Side-chain recognition between a minibinder and HesB

The target was HesB, an Fe-S cluster assembly protein from Actinomycetota, possibly represented here by only one domain.

Target sequence: MRLTIGQLAGITDVPASAIRFWERHGLLPEPERQGGQRRYPPEAAGRIVLLRKCQQAGLTLAEIREFQREQPHRQAMIRSKIAEVEQRMVDLDHAHQLLTHALQCGEEDIVRCPKFGEQMAAWRTPDGAVRTAESHRSGRRASGRPD

The binder was a helical miniprotein of 63 residues.

Starting binder sequence: MTRREYYANEFLRGMQEDFRRFDEWAKERGLSDEEYDKEVDAFIDALEERREEELKEAEEAEQ

Predicted starting complex, target first:
């Protein structure tokens, strides 16, 4: 079964113009023509969804081209993108901690909650005022030294 | 931010909206397949010019 660009766009929820853009950049194989109309095999839908996901993950056009190449060639780029995603997950984890503590805080001014004071200080660490030896996340306080 | 990271973040969002707006415009105009092919090529040419300008500006800022 051969699909028109409009049918393919409908199936993938990707604008036909975006599909044409990817063709011009060599990210999709050039389709055959029937009566002057572009015709796509059904398998093209999967590649179009892949391209959309790559763009959503933050890959540039050059990186998407590398992503579609043979496996050893693309690994360094993928590792770099994983590191970027991992950093975003850390940021989201910090946001989750903030909101969770705020929800549990009975103070009228959130900065007055003791847990918030500690969290806010850790948050400012890159340029922050407090980087004590105790700033490690380990359970060092539970060691055998009480004071 | 690196040039690559800049374009990945901004291009993904802006370009997708540009494509949707173009296709909505083409549908509202009732373009034939021949008219669509001509118009989409011109639209993509304009997008690529904008993309090349943004890439050049990002490279100059990185130096």
């Amino acid at each position: 079964m051969r699909l028109t660009i409009g049918q393919l766009a409908g199936i993938t929820d990707v604008p036909a113009s975006a599909i044409r853009f990817w063709e011009r950049h060599g990210l999709l194989p050039e389709p055959e023509r029937q009566g002057g109309q572009r015709r796509y095999p059904p398998e093209a839908a999967g590649r179009i969804v892949l391209l959309r996901k790559c763009q959503q993950a933050g890959l540039t056009l050059a990186e998407i081209r590398e992503f579609q190449r043979e496996q050893p060639h693309r690994q360094a780029m993928i590792r770099s993108k994983i590191a970027e995603v991992e950093q975003r997950m850390v940021d989201l984890d910090h946001a989750h901690q903030l909101l969770t503590h705020a929800l549990q805080c009975g103070e009228e001014d959130i900065v007055r909650c003791p847990k918030f004071g500690e969290q806010m200080a850790a948050w400012r660490t890159p340029d922050g005022a407090v980087r004590t030896a105790e700033s490690h996340r380990s359970g060092r306080r539970a060691s055998g030294r009480p004071d | 931010m690196t040039r690559r990271e800049y374009y990945a973040n901004e291009f993904l969002r802006g370009m997708q909206e540009d494509f949707r707006r173009f296709d909505e415009w083409a549908k509202e105009r009732g373009l034939s397949d021949e008219e669509y092919d001509k118009e989409v090529d011109a639209f993509i040419d304009a997008l690529e010019e904008r993309r090349e300008e943004e890439l050049k500006e990002a490279e100059e800022a990185e130096q």

The site on HesB centered on a helix bearing A16, S17, A18, R20, F21, W22, R24 and H25, preceded by a loop from D13 to P15. It also took in strand residues Q37 and R38, helical residues R52, Q55, Q56 and L61, and a loop from G58 to T60.

All structures and outcomes described here were computed, and none was measured. Each candidate was made from the parent, the best design up to that point, and its mutations were kept only if it became the new parent. Mutations always refer to the binder.

1. The candidate E5F+F22N+I44D altered all three binder helices. E5 had sat near the like-charged target E84, F22 had rested on target S17, and I44 had lain against target R20, F21 and R24. Predicted affinity fell sharply, and no reliable binding arrangement emerged. Placing a carboxylate beside an aromatic ring at position 44 was plausibly costly, but the mutations' effects could not be separated.

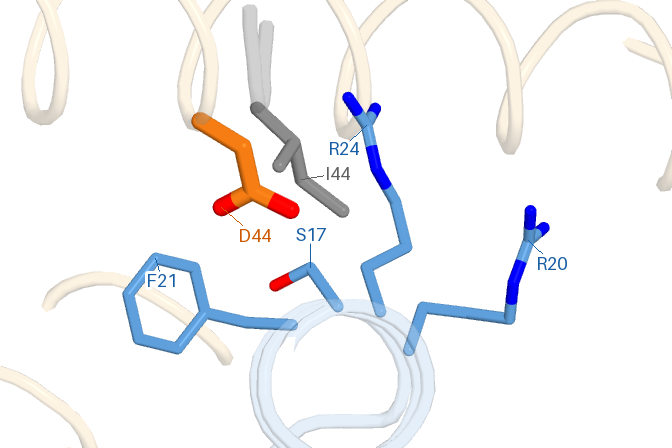
I44D near target S17, R20, F21 and R24, with the variant overlaid on the parent's pose, the old side chain gray, the new one orange and target residues blue. Only one of the repeated predictions is pictured each time, with dashes for its possible hydrogen bonds; the text goes by what most predictions agree on, which may be fewer bonds.

2. F19L changed a residue of the second helix that had nestled among target P15, S17, A18 and F21 and made a backbone hydrogen bond to S17. The candidate underperformed badly in silico. Leucine kept the hydrogen bond and its contact with S17 and F21, but no longer reached P15 or A18. The binder shifted, and its D37 lost a salt bridge to target R20. This surface apparently needed the breadth of a ring as well as hydrophobicity.

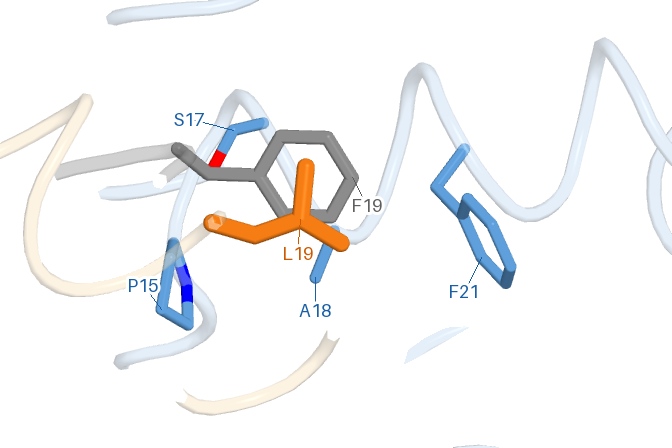
F19L with target P15, S17, A18 and F21.

3. A8L+Q16P+F19L combined the same leucine with changes at A8, which had no lasting target contact, and Q16, which had grazed target Q55 and Q56. Predicted affinity decreased greatly. Neither L8 nor P16 engaged the target, and L19 retained only S17 as the binder moved. F19L alone could account for a large loss, though proline may also have strained the second helix.

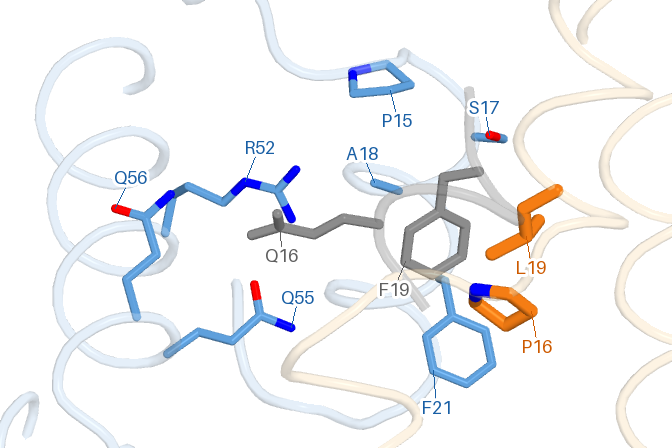
F19L and Q16P with target P15, S17, A18, F21, R52, Q55 and Q56.

4. D33N+D41T+F43N lay in the third helix. D33 had hydrogen-bonded to target Q37, D41 had formed salt bridges with target R20 and R24, and F43 had no steady partner on the target. The combination was expected to reduce affinity severely, and the model could not place the binder with confidence. Removing the charge at 41 was a likely contributor, although F43 may have supported the binder's own fold.

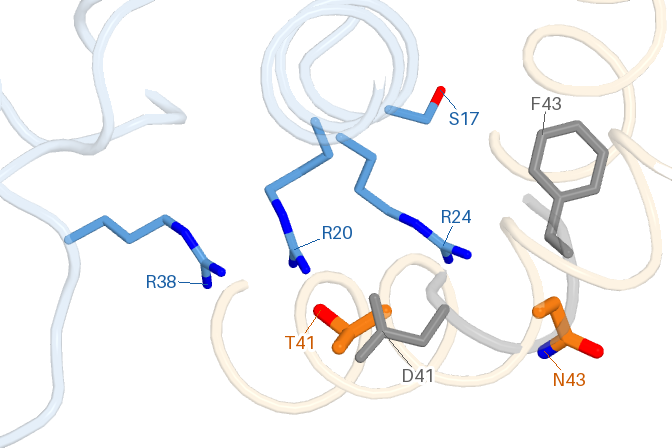
D41T and F43N near target S17, R20, R24 and R38, with the variant overlaid on the parent's pose.

5. R4N replaced a first-helix arginine that had no persistent contact with HesB. Predicted affinity was essentially unchanged, so the parent stayed. Asparagine also stood clear of the target, consistent with a position outside the interface.

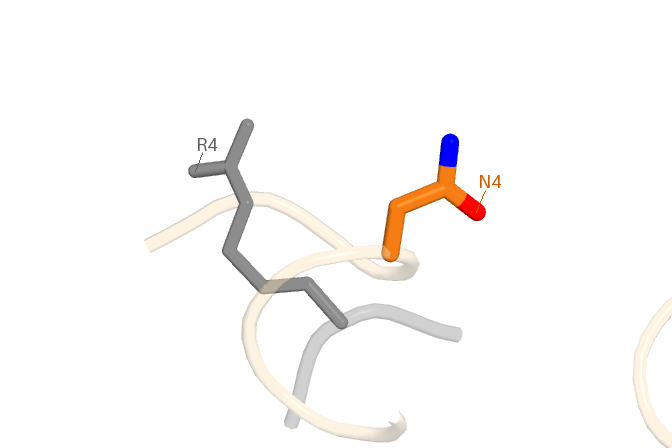
R4N, with the parent overlaid on the new pose and no target residue close enough to draw.

6. I44M exchanged the third-helix isoleucine that had lain against target R20, F21 and R24. Predicted affinity fell. Methionine reached the same residues, but binder V40 lost its packing against target R20. The compact, branched isoleucine probably fitted between the ring and the arginine stems better than a longer, flexible chain.

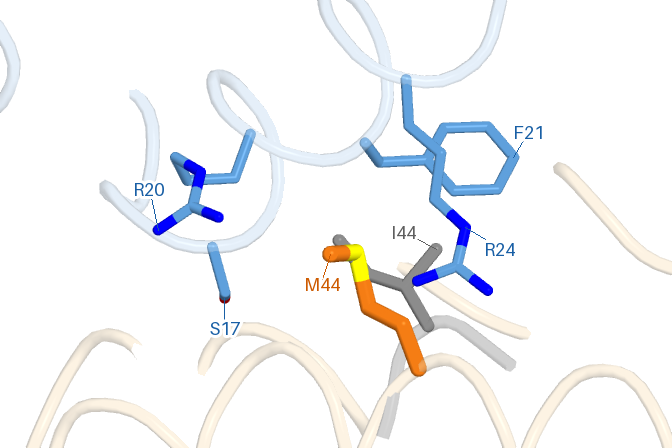
I44M with target S17, R20, F21 and R24.

7. D33P replaced the aspartate at the start of the third helix, which had touched and hydrogen-bonded to target Q37. The candidate performed about as well as the parent in silico and was not kept. Proline still leaned on Q37, suggesting that the hydrogen bond was dispensable; helices also commonly accept proline in their first turn.

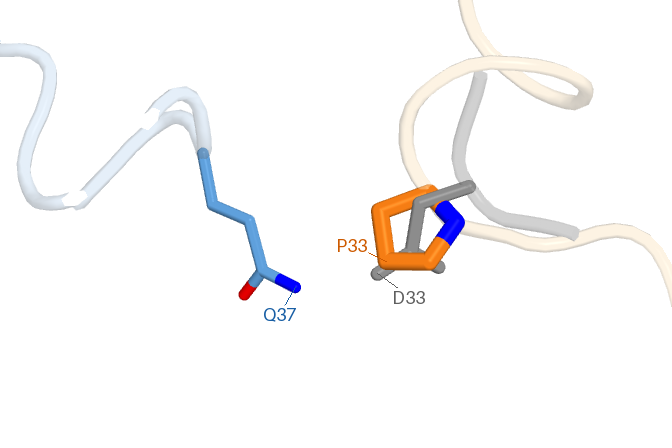
D33P with target Q37.

8. Q16F changed the second-helix glutamine that had only brushed target Q55 and Q56. Predicted affinity rose, and this candidate became the parent. The ring settled among target V14, P15, A18, W22, R52 and Q55, while binder L12 gained contact with target T60. Covering this largely nonpolar hollow probably outweighed a new, unfavorable approach of binder R20 to target R52.

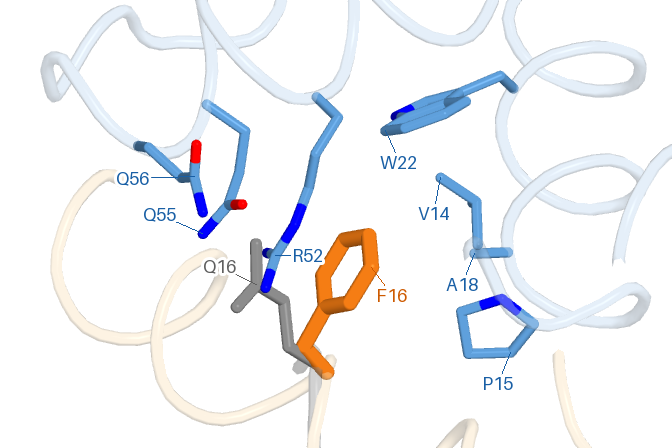
Q16F with target V14, P15, A18, W22, R52, Q55 and Q56.

9. R13S+Y36N+E48Y spanned the second and third helices. R13 had been near the like-charged target R88, Y36 had hydrogen-bonded to the backbone of target S17, and E48 had paired with target R24 and hydrogen-bonded to H25. Predicted affinity fell steeply. In a shifted pose, S13 skimmed target Q55, N36 bonded to target R20, and Y48 met target F21 and H25. These contacts seemingly did not repay the lost S17 bond and R24 salt bridge, though no mutation could be blamed individually.

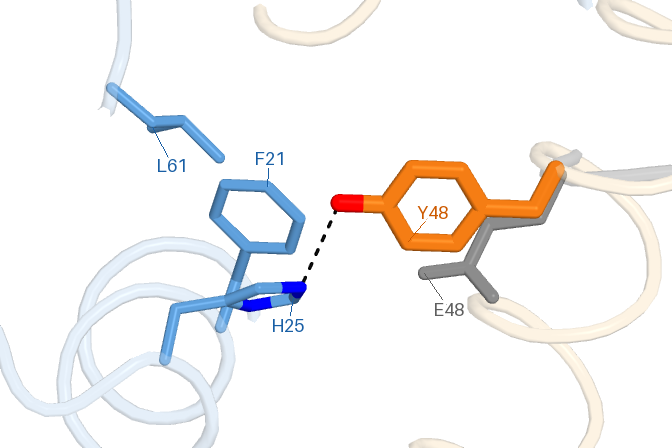
E48Y near target F21, H25 and L61, with the parent overlaid on the new pose.

10. L12N altered a loop leucine that had rested on target T60 and L61. Predicted affinity held roughly level, and the parent was retained. Asparagine gave up that packing and made a backbone hydrogen bond to target Q55, perhaps an even trade.

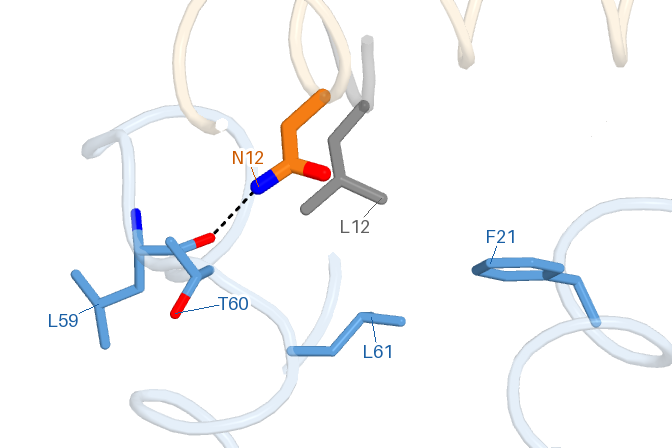
L12N with target F21, L59, T60 and L61.

11. N9L+L12N+R13E covered the loop and the start of the second helix. N9 had lightly touched target G58 and T60, L12 had rested on T60 and L61, and R13 had been near target R88. The candidate outperformed the parent in silico and replaced it. L9 lay against target G58, N12 only grazed Q55, and E13 formed a salt bridge with target R52 and a hydrogen bond to Q55. Binder E10 gained target L61 and binder F11 gained target A18, while F16 withdrew from A18, W22 and Q55. Reversing a charge in this basic neighborhood plausibly helped, but the credit belonged to the set, since L12N alone had been neutral and the other mutations were not isolated.

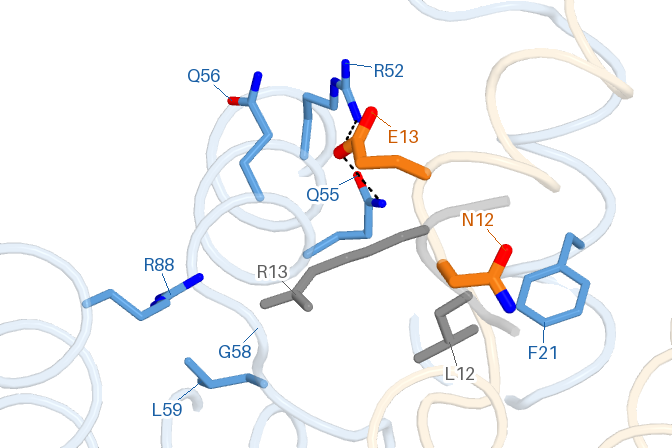
R13E and L12N with target F21, R52, Q55, Q56, G58, L59 and R88.

12. F16E+R20K+D23E lay along the second helix. F16 had covered target V14, P15 and R52; binder R20 had paired with target D13 and touched P15; and D23 had hydrogen-bonded to the backbone of target A16 and S17 and to the S17 side chain. Predicted affinity decreased dramatically. E16 paired with target R52, but K20 found no steady partner, E23 lost the bonds to S17, and the binder shifted. Lost nonpolar cover and altered polar geometry may each have contributed.

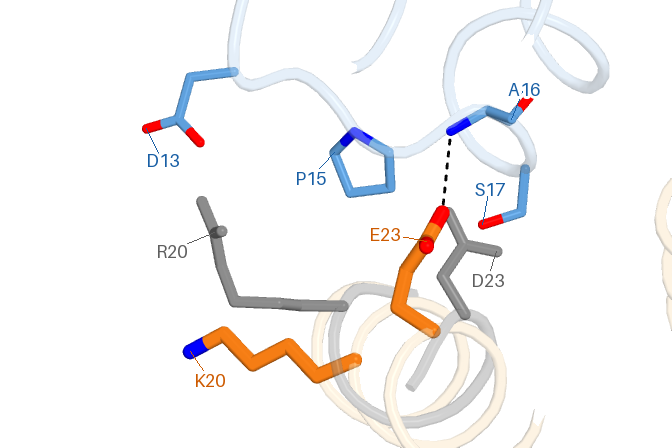
D23E and R20K with target D13, P15, A16 and S17.

13. E5Q neutralized a first-helix glutamate that had no steady target contact in this parent. The mutation was expected to reduce affinity. Glutamine made no contact either, yet binder E10 lost target L61 and binder F11 lost target A18, while binder R51 reached L61. Local contacts did not explain the result; an indirect effect on the loop was possible.

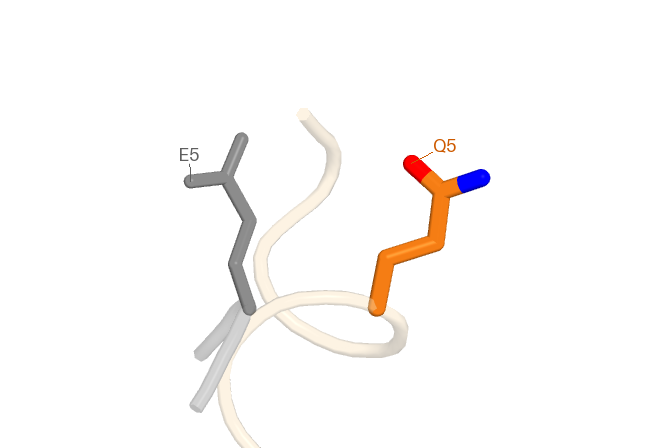
E5Q, with no target residue close enough to draw.

14. E49R reversed a charge in the third helix, at a position with no lasting hold on HesB. The candidate underperformed in silico. Arginine likewise stayed off the target, but binder L9 and E10 lost target G58 and L61. Added positive charge may have suited the arginine-rich site poorly, though no direct contact showed this.

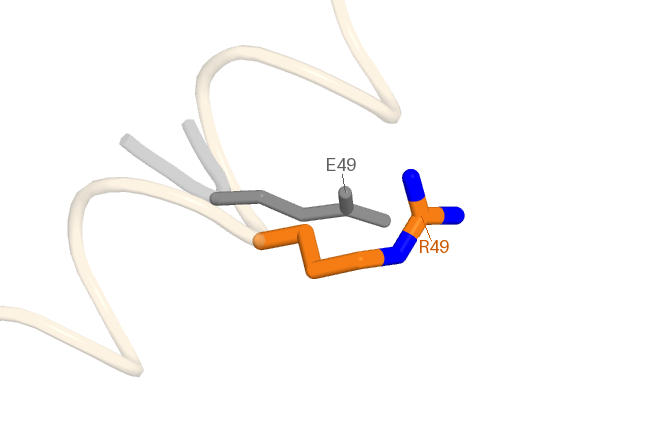
E49R, with no target residue close enough to draw.

15. L9E+F19I+R20N changed L9, which had lain on target G58; F19, which had spanned target P15, S17, A18 and F21; and binder R20, the partner of target D13. Predicted affinity fell heavily, and no dependable pose was found. Losing the ring at 19 was a likely cause, given the result with leucine, but the other mutations could have added to it.

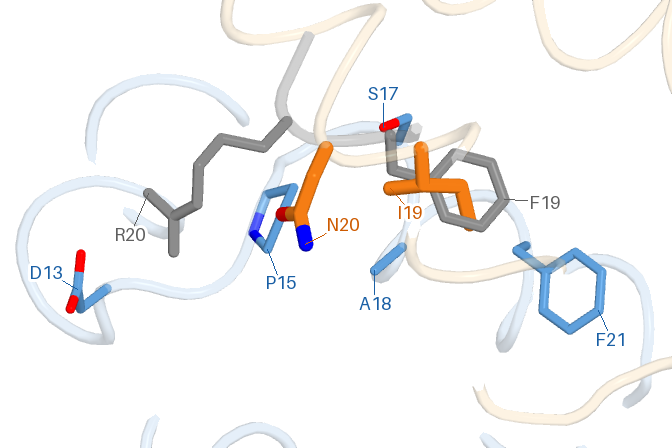
F19I and R20N with target D13, P15, S17, A18 and F21.

16. F16E+F19Q+E48H replaced the rings that flanked target P15, together with the glutamate that had engaged target F21, R24 and H25. The candidate underperformed by a wide margin in silico. In the displaced binder, E16 paired with target R52, Q19 touched P15 and S17 but missed A18 and F21, and H48 merely rested on R24. New polar bonds apparently could not offset the combined loss of aromatic packing and the R24 salt bridge.

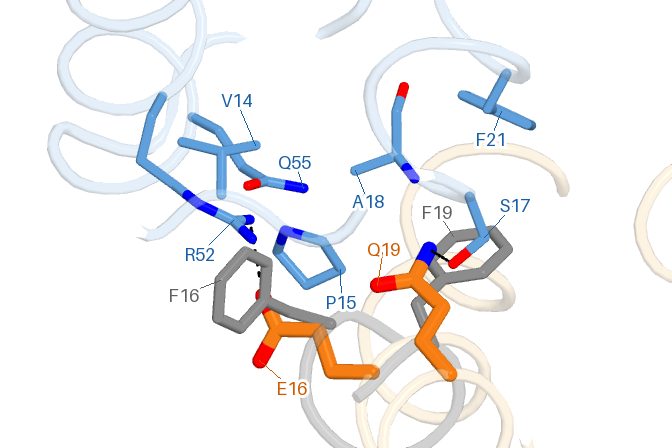
F19Q and F16E with target V14, P15, S17, A18, F21, R52 and Q55.

17. M15K replaced a second-helix methionine that had leaned on target F21. Predicted affinity decreased. Lysine made no steady contact, and binder E48 also lost touch with F21, while binder E10 and E13 lost hydrogen bonds to target L61 and Q55. A charged tip probably covered the ring less well than a nonpolar chain.

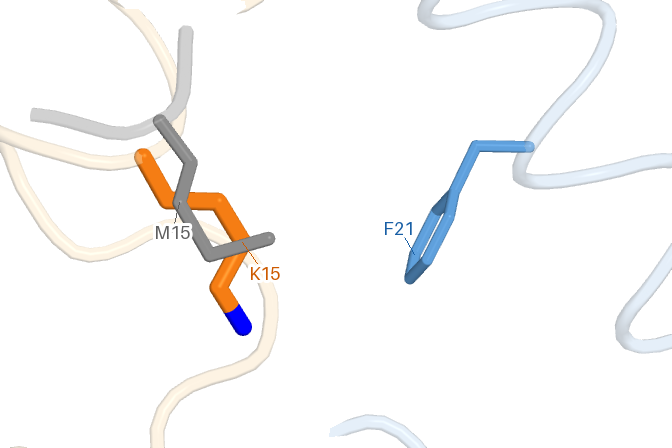
M15K with target F21.

18. R3L replaced an arginine near the binder's N terminus that had no regular target contact. Predicted affinity showed no clear change, and the parent stood. Leucine also remained away from HesB, which probably explained the tolerance.

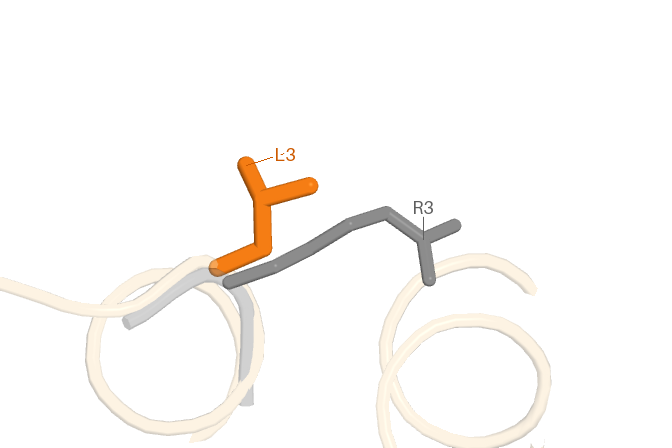
R3L, with no target residue close enough to draw.

The best design overall was candidate 11, carrying N9L+L12N+R13E+Q16F. Its predicted affinity was far higher than that of the starting binder, and its interface was modelled with confidence.

Final binder sequence: MTRREYYALEFNEGMFEDFRRFDEWAKERGLSDEEYDKEVDAFIDALEERREEELKEAEEAEQ

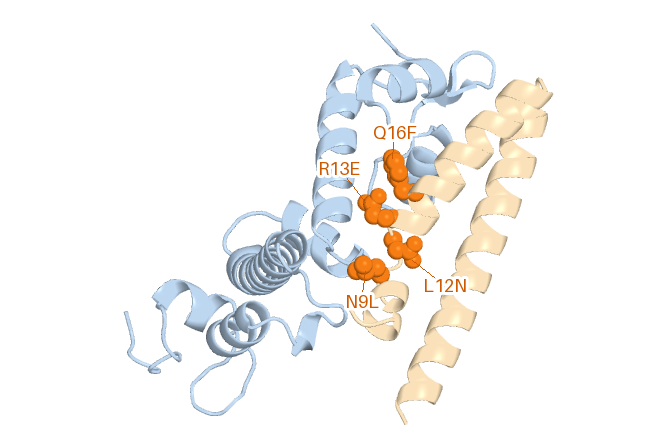
The whole final complex, with the target pale blue, the binder pale orange and side chains that differ from the start shown as orange spheres.

The predictions favored a nonpolar center over target V14, P15, A18, F21 and W22. Binder positions 16 and 19 were best served by phenylalanine, with methionine at 15 and isoleucine at 44 bordering target F21; each was supported by a single mutation. In the final model, binder F11 also covered target A18, F21 and W22, and L9 and E10 extended the interface to target G58 and L61.

Around that center, the favored design set acids against target arginines: binder E13 against R52, D37 against R20 and R38, D41 against R20 and R24, and D45 and E48 against R24. Binder R20 paired with target D13, while binder D23 and Y36 hydrogen-bonded to the backbone at the start of the target helix. Evidence for these polar roles came from modelled contacts and combined mutations, so their individual worth remained uncertain.

Binder positions 3, 4, 12 and 33 tolerated the single mutations tried. The predictions argued against replacing the rings at 16 and 19 with smaller or polar side chains, putting lysine at 15 or methionine at 44, and giving up binder acids, including E5 and E49, which made no steady contact with the target.